# Editing a minibinder against cytochrome c-552

The target is cytochrome c-552 from Gammaproteobacteria: MQKVVAERKQSINDLKIKVEDQLVHAHFEAKAALDAGATEAEMKPIQDDIRHAQWRWDLAIASHGIHMHAPEEGLRMLGTAMDKAADARTKLARLLATKGITHEIEIPDISTKEKAQQAIGLNMEQIKAEKQDFIKTVIPQWEEQARKNGLLSQ

The starting binder: SPDNDRILRIGSALVSSSSFSEEEKQDVVRRVSRLMIDDNDDDTVRRLLDYPEFIPYHDPEVFIFLIN

Structure prediction before any mutation:
Amino acid sequence: MQKVVAERKQSINDLKIKVEDQLVHAHFEAKAALDAGATEAEMKPIQDDIRHAQWRWDLAIASHGIHMHAPEEGLRMLGTAMDKAADARTKLARLLATKGITHEIEIPDISTKEKAQQAIGLNMEQIKAEKQDFIKTVIPQWEEQARKNGLLSQ
Amino acid sequence: SPDNDRILRIGSALVSSSSFSEEEKQDVVRRVSRLMIDDNDDDTVRRLLDYPEFIPYHDPEVFIFLIN
């Protein structure tokens, strides 16, 4: 029984790593398409695929004990994530070709959080500053909108 | 954090609204997601998973943040 559980855990982890690799490629291929002038309409079905793959990937690894209690559900989630990522990449390859980009998209160094943040232009100092302004200026407006729609009673 | 809890609850309420357009809901989730990244903490960002209504609008850049 413990040997079967260890094999299930390894199978889920192996599939998680494969999904990660596909999503890394999809993300940077999507960025290349946007940089090449892809429209919102062209990107929407691709981004929908990436979102559904990414969410399942994150949920599968955040669900502690899934390899013991629900291994088939973990594999199903990651299998769907793989299908969605592959669909996104197929659409991206065709879209990039329409923009004259037929070479493989190079993946920048994302081997650490800092390098990954740099690769996507994520500025942590700017985000922290924006959050404080957002809390002061935007959140009260959103709260009032939610209240007017009867969605916040608390 | 109390600020994060408030942001997530309000975002969930807006996304659940029948009076918001799909574009407005997408903008809400994108902005909420970026605010969760502020703490540079995976557990904070994973709070987004508590809200399945965010799935159709999930920000792809959250993935790049979480893979490390």
């Amino acid at each position: 029984m413990q040997k079967v559980v260890a094999e299930r855990k390894q199978s889920i982890n192996d599939l998680k790593i494969k999904v990660e690799d596909q999503l890394v490629h999809a993300h940077f291929e999507a960025k290349a398409a946007l940089d090449a002038g892809a429209t919102e309409a062209e990107m929407k079905p691709i981004q929908d695929d990436i979102r559904h793959a990414q969410w399942r990937w994150d949920l599968a690894i955040a669900s502690h004990g899934i390899h013991m209690h629900a291994p088939e559900e973990g594999l199903r989630m990651l299998g769907t994530a793989m299908d969605k990522a592959a669909d996104a990449r197929t659409k991206l390859a065709r879209l990039l070709a329409t923009k004259g980009i037929t070479h493989e998209i190079e993946i920048p160094d994302i081997s650490t959080k800092e390098k990954a943040q740099q690769a996507i232009g994520l500025n942590m100092e700017q985000i922290k500053a924006e959050k404080q302004d957002f809390i002061k200026t935007v959140i009260p407006q959103w709260e009032e909108q939610a209240r007017k729609n009867g969605l916040l009673s608390q | 954090s109390p600020d994060n809890d408030r942001i997530l609850r309000i975002g969930s309420a807006l996304v659940s609204s029948s009076s918001f357009s799909e574009e407005e809901k997408q903008d809400v989730v994108r902005r909420v997601s970026r605010l969760m990244i502020d703490d540079n903490d995976d557990d904070t960002v994973r709070r987004l998973l508590d809200y399945p209504e965010f799935i159709p609008y999930h920000d792809p850049e959250v993935f790049i943040f979480l893979i490390n």

Every structure and binding outcome here is computed; none is measured.

## L66Y

True or false: L66Y would outperform the starting design, the first reference, in predicted binding.

True. In binder helix 5, Leu66 rests against target Trp57. Tyrosine keeps that contact, and its hydroxyl can explain a new hydrogen bond to target Asp58, plausibly suiting this mixed aromatic and acidic patch. This design becomes the reference.

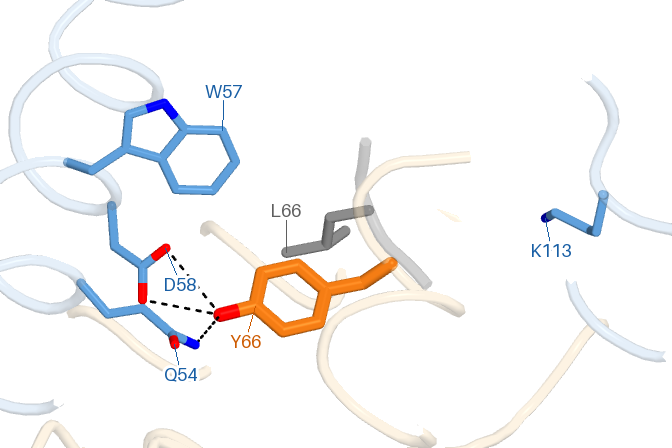
L66Y, with the old side chain gray, the new one orange, and target Gln54, Trp57, Asp58 and Lys113 blue. These views use one predicted model apiece and draw its polar contacts as dashes; a bond that most other predictions lack is treated as absent in the text.

## F20Y

What consequence does F20Y have for binding?

Essentially none is predicted. Phe20, in a binder loop, leans on target Gln145, while tyrosine only grazes it and gains no target hydrogen bond. Phenylalanine stays.

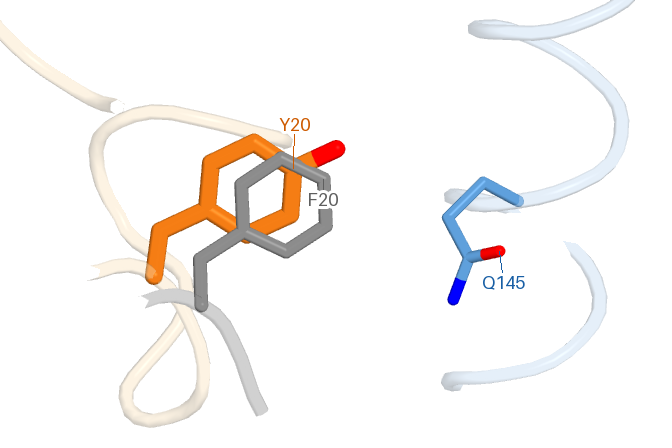
F20Y beside target Gln145, with the old binder laid onto the new pose.

## R31Q

How does R31Q stack up against the reference?

Roughly level in predicted binding. From binder helix 2, either side chain lies against target Phe134 and Trp142, suggesting that arginine's charge matters little here. Arginine stays.

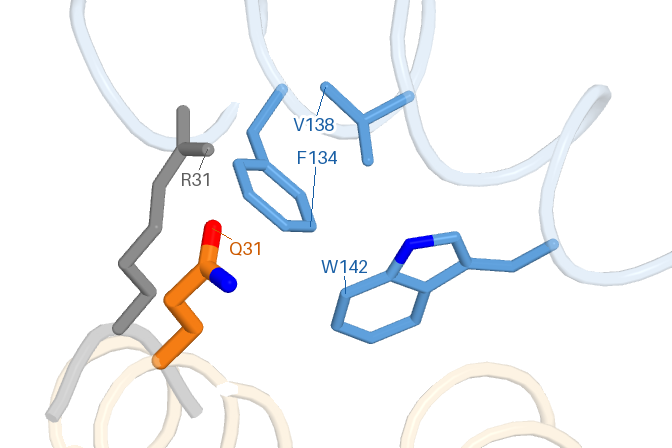
R31Q with target Phe134, Val138 and Trp142.

## D38A

Is D38A a gain, a loss or neutral for binding?

A predicted gain. Asp38, in binder helix 2, forms a salt bridge with target Lys131. Alanine instead nestles against target Ile127 and Lys131, while binder Asp39 switches its bridge from target Lys128 to Lys131. The benefit may come from adding nonpolar contact while that lysine stays paired. The edit is carried forward.

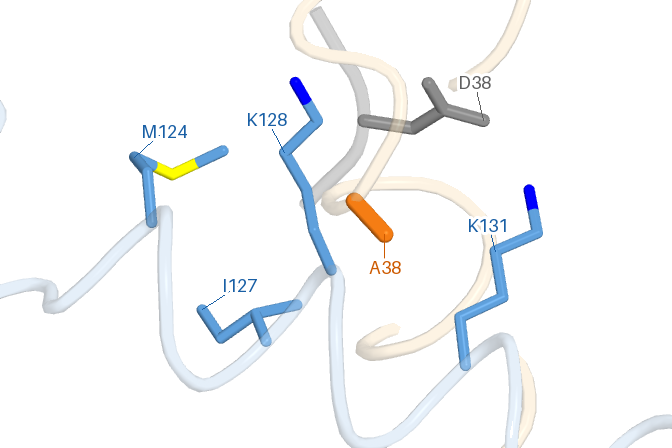
D38A with target Met124, Ile127, Lys128 and Lys131.

## I67N

Does I67N undermine what the reference does well?

Yes, predicted binding is far weaker. Ile67, in binder helix 5, sits against target Glu20 and Trp57. Asparagine keeps the tryptophan contact and hydrogen-bonds to target Gln54, but leaves the glutamate. That bond probably cannot repay the lost hydrophobic surface and the cost of taking an amide out of water. Isoleucine stays.

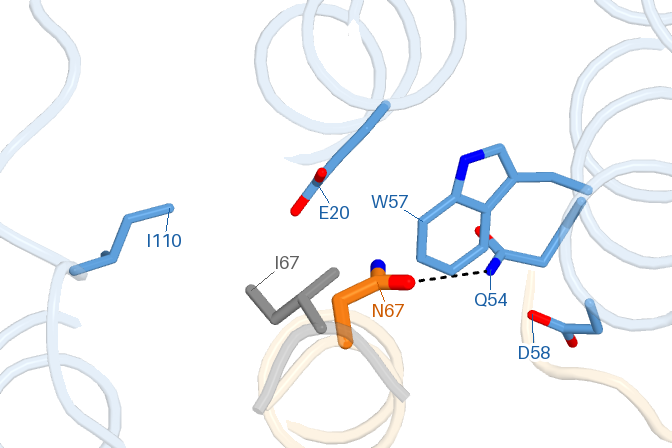
I67N with target Glu20, Gln54 and Trp57.

## E61V

True or false: E61V would outperform the reference.

False, the two are predicted to tie. Both side chains touch target Leu122 from binder helix 5, and making this one nonpolar brings no evident advantage. Glutamate stays.

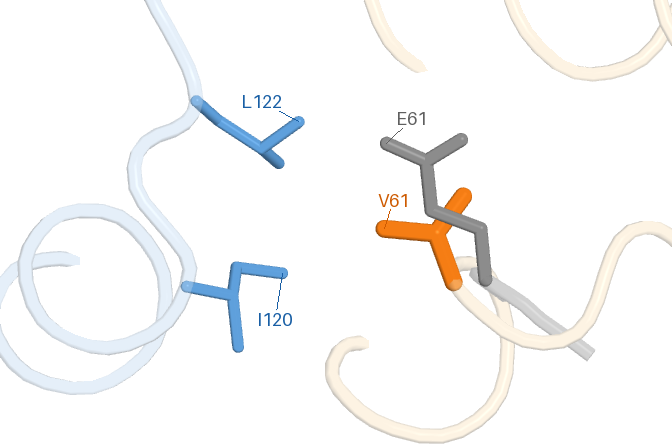
E61V with target Ile120 and Leu122.

## R34K

What does R34K do to binding?

Predicted binding weakens. Arg34, in binder helix 2, touches target Ile127 and forms a salt bridge with target Glu130. The shorter lysine keeps only the isoleucine contact despite carrying the same charge. The missing bridge may contribute, though contacts with target Trp55 and Leu59 also slip elsewhere. Arginine stays.

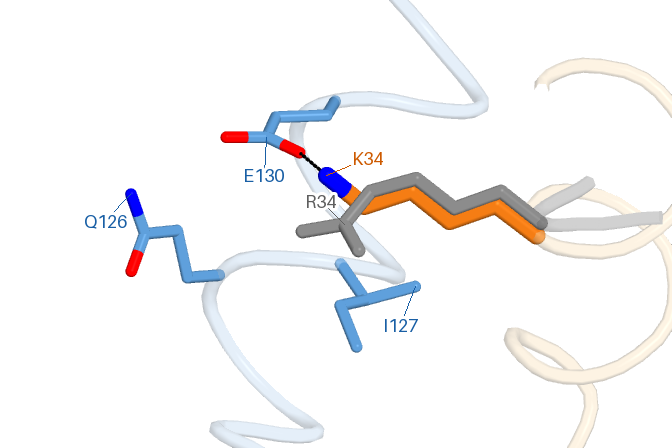
R34K with target Gln126, Ile127 and Glu130.

## P60M

How does P60M compare with the reference?

It is ahead in predicted binding. Pro60, at the start of binder helix 5, meets target Ile50, Arg51 and Gln54. Methionine reaches a different patch, target His27, Phe28 and Ile120. Its flexible, nonpolar chain probably fits these aromatic and aliphatic surfaces well, and the design improves even though binder Arg34 loses its salt bridge. The edit joins the reference.

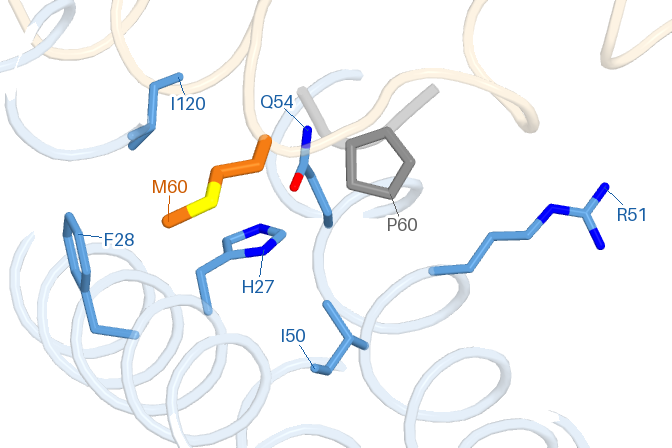
P60M with target His27, Phe28, Ile50, Arg51, Gln54 and Ile120.

## S19L

Does S19L count as a gain, a loss or neutral?

Neutral, by prediction. Ser19, in a binder loop, only brushes target Asn149. Leucine makes fuller contact, but a polar amide presumably offers it little hydrophobic reward. Serine stays.

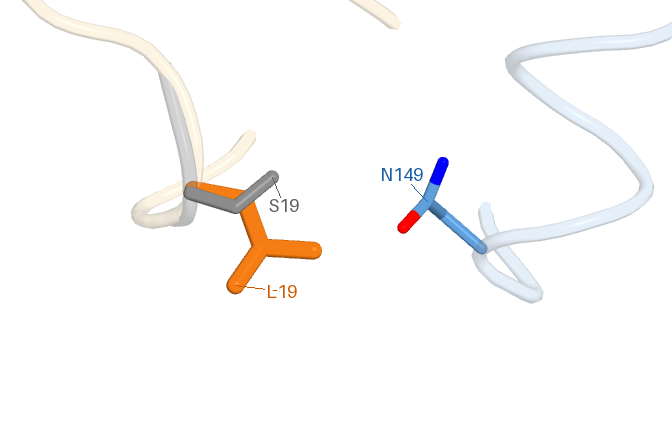
S19L beside target Asn149.

## F63A

Does F63A undermine the reference's hold on the target?

Yes, modelled binding weakens. Phe63, in binder helix 5, lodges among target Leu23, Val24, His27, Gln54 and Trp57. Alanine reaches only the glutamine, probably leaving a largely hydrophobic pocket unfilled. Phenylalanine stays.

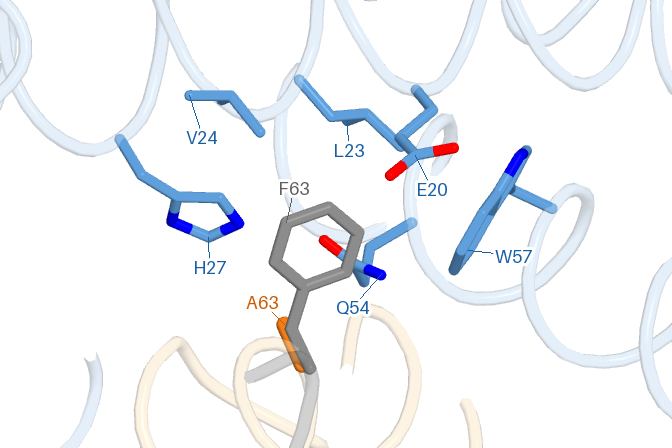
F63A with target Leu23, Val24, His27, Gln54 and Trp57.

## R6H

True or false: R6H would bind better than the reference.

False, the prediction is a tie. Arg6, in binder helix 1, touches target Ile139 and forms a salt bridge with target Glu143. Histidine replaces these with a hydrogen bond to the same glutamate, which apparently suffices. Arginine stays.

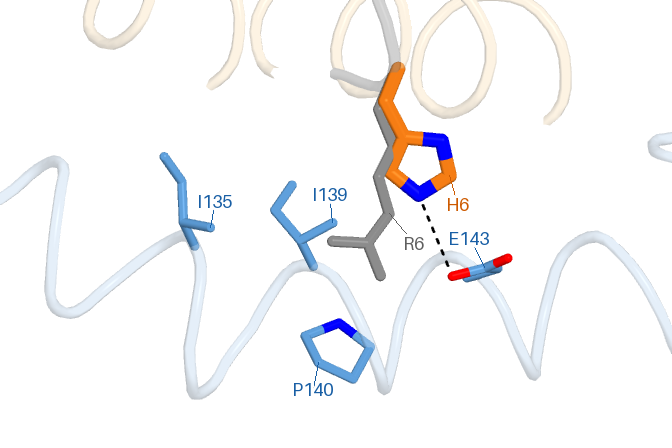
R6H with target Ile139 and Glu143.

## I67L

What consequence does I67L have for binding?

Predicted binding is about unchanged. In binder helix 5, leucine keeps isoleucine's contact with target Glu20 and trades target Trp57 for Val24. Since asparagine keeps the tryptophan contact yet fares far worse, hydrophobic character seems to matter more than that particular partner. Isoleucine stays.

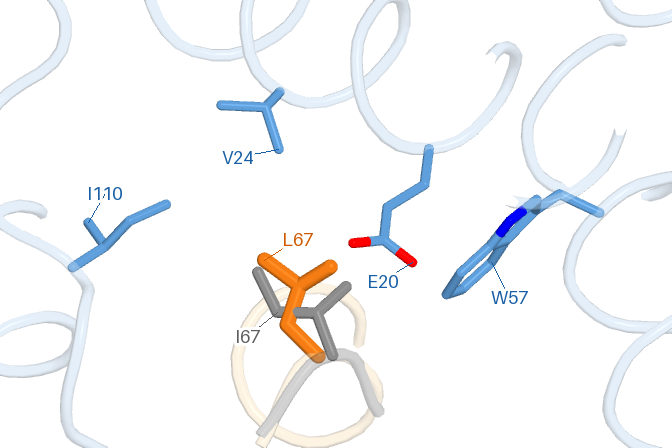
I67L with target Glu20, Val24 and Trp57.

## N40D

How does N40D stack up against the reference?

About even in computed binding. Asn40, in a binder loop, touches target Met124 and makes a hydrogen bond to target Gln117 and a backbone one to Lys113. Aspartate keeps these and adds a salt bridge to that lysine, perhaps offset by the cost of desolvating a charge. Asparagine stays.

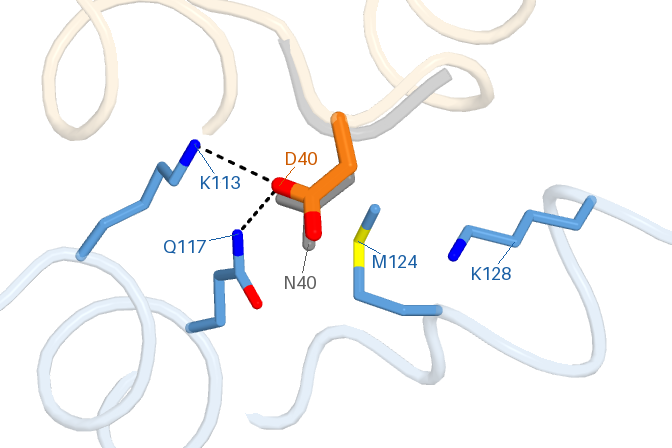
N40D with target Lys113, Gln117 and Met124.

## N4Q

Is N4Q a gain, a loss or neutral?

It is predicted to be neutral. Asn4, in binder helix 1, hydrogen-bonds to target Lys131, whereas the longer glutamine finds no lasting partner. The bond therefore appears dispensable. Asparagine stays.

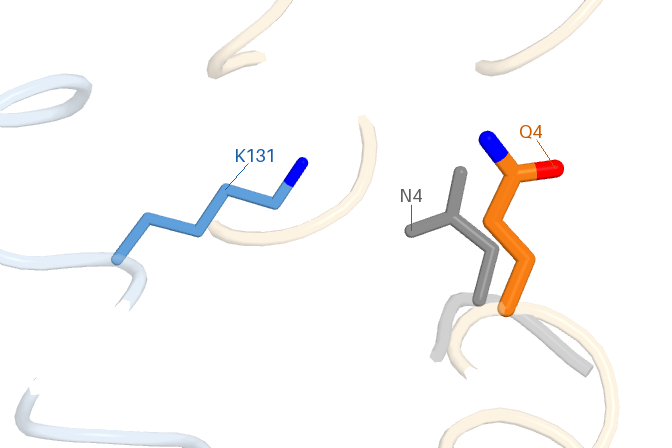
N4Q beside target Lys131.

## E61Y

Does E61Y undercut the reference?

No, it keeps pace in predicted binding. In binder helix 5, tyrosine adds target Ile120 to glutamate's contact with target Leu122. With valine also level, this position seems tolerant of both size and charge. Glutamate stays.

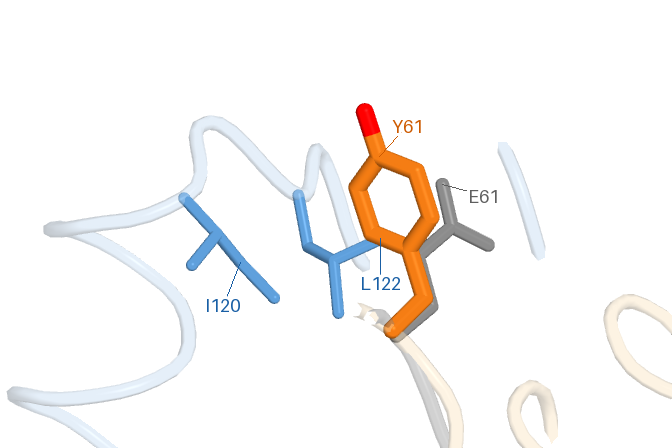
E61Y with target Ile120 and Leu122.

## L35A

True or false: L35A would outperform the reference.

True, predicted binding is stronger. In binder helix 2, both residues touch target Lys131 and Phe134 and make a backbone hydrogen bond to the lysine, so the local contacts do not explain the gain. The smaller residue may let its neighbors settle: binder Ile7 now reaches target Phe134, and binder Arg34 regains its bridge to target Glu130. The edit is kept.

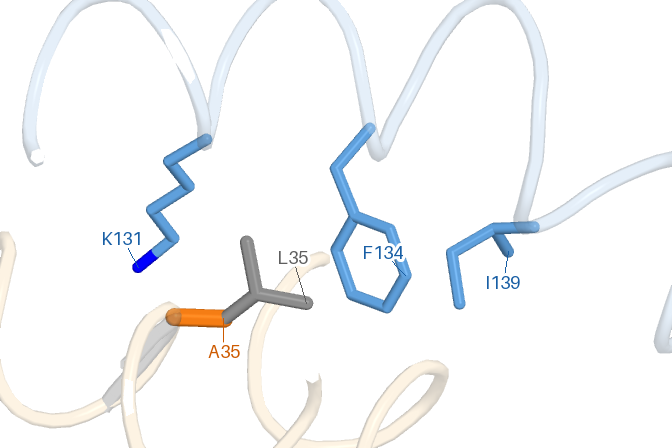
L35A with target Lys131, Phe134 and Ile139.

## What this target wants

The best design combines L66Y, D38A, P60M and L35A. Its interface is confidently modelled, and it is predicted to bind far better than the start.

Its sequence: SPDNDRILRIGSALVSSSSFSEEEKQDVVRRVSRAMIADNDDDTVRRLLDYPEFIPYHDMEVFIFYIN

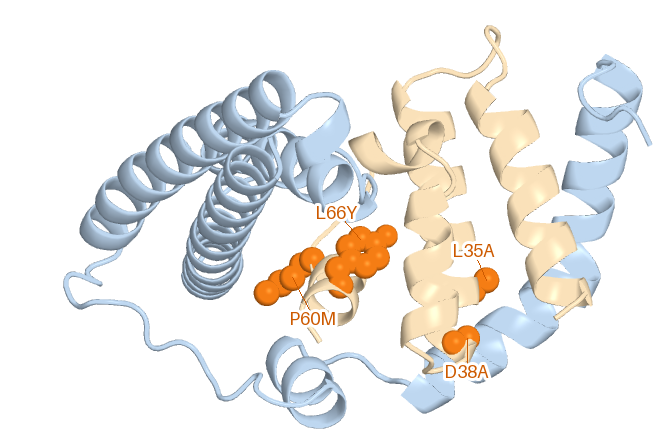
The final complex, with the target pale blue, the binder pale orange and the changed side chains as orange spheres.

The predictions favor substantial hydrophobic side chains on binder helix 5: methionine at 60 against target His27, Phe28 and Ile120, phenylalanine at 63 in the pocket by target Leu23 and Trp57, and isoleucine or leucine at 67. At 66 they favor tyrosine beside target Trp57 and Asp58, although its hydrogen bond is absent from the final model.

On binder helix 2, they favor small alanines at 35 and 38 around target Lys131, and arginine over lysine at 34 near target Glu130. Binder Ile7, Ile10, Leu14 and Val28 cover the nonpolar surface around target Ile139 and Trp142, but no edit tests their importance.

The models argue against shrinking binder Phe63 to alanine or placing a polar amide at 67. The edits tried at binder positions 4, 6, 19, 20, 31, 40 and 61 make little difference, so an added contact or salt bridge alone does not ensure stronger predicted binding.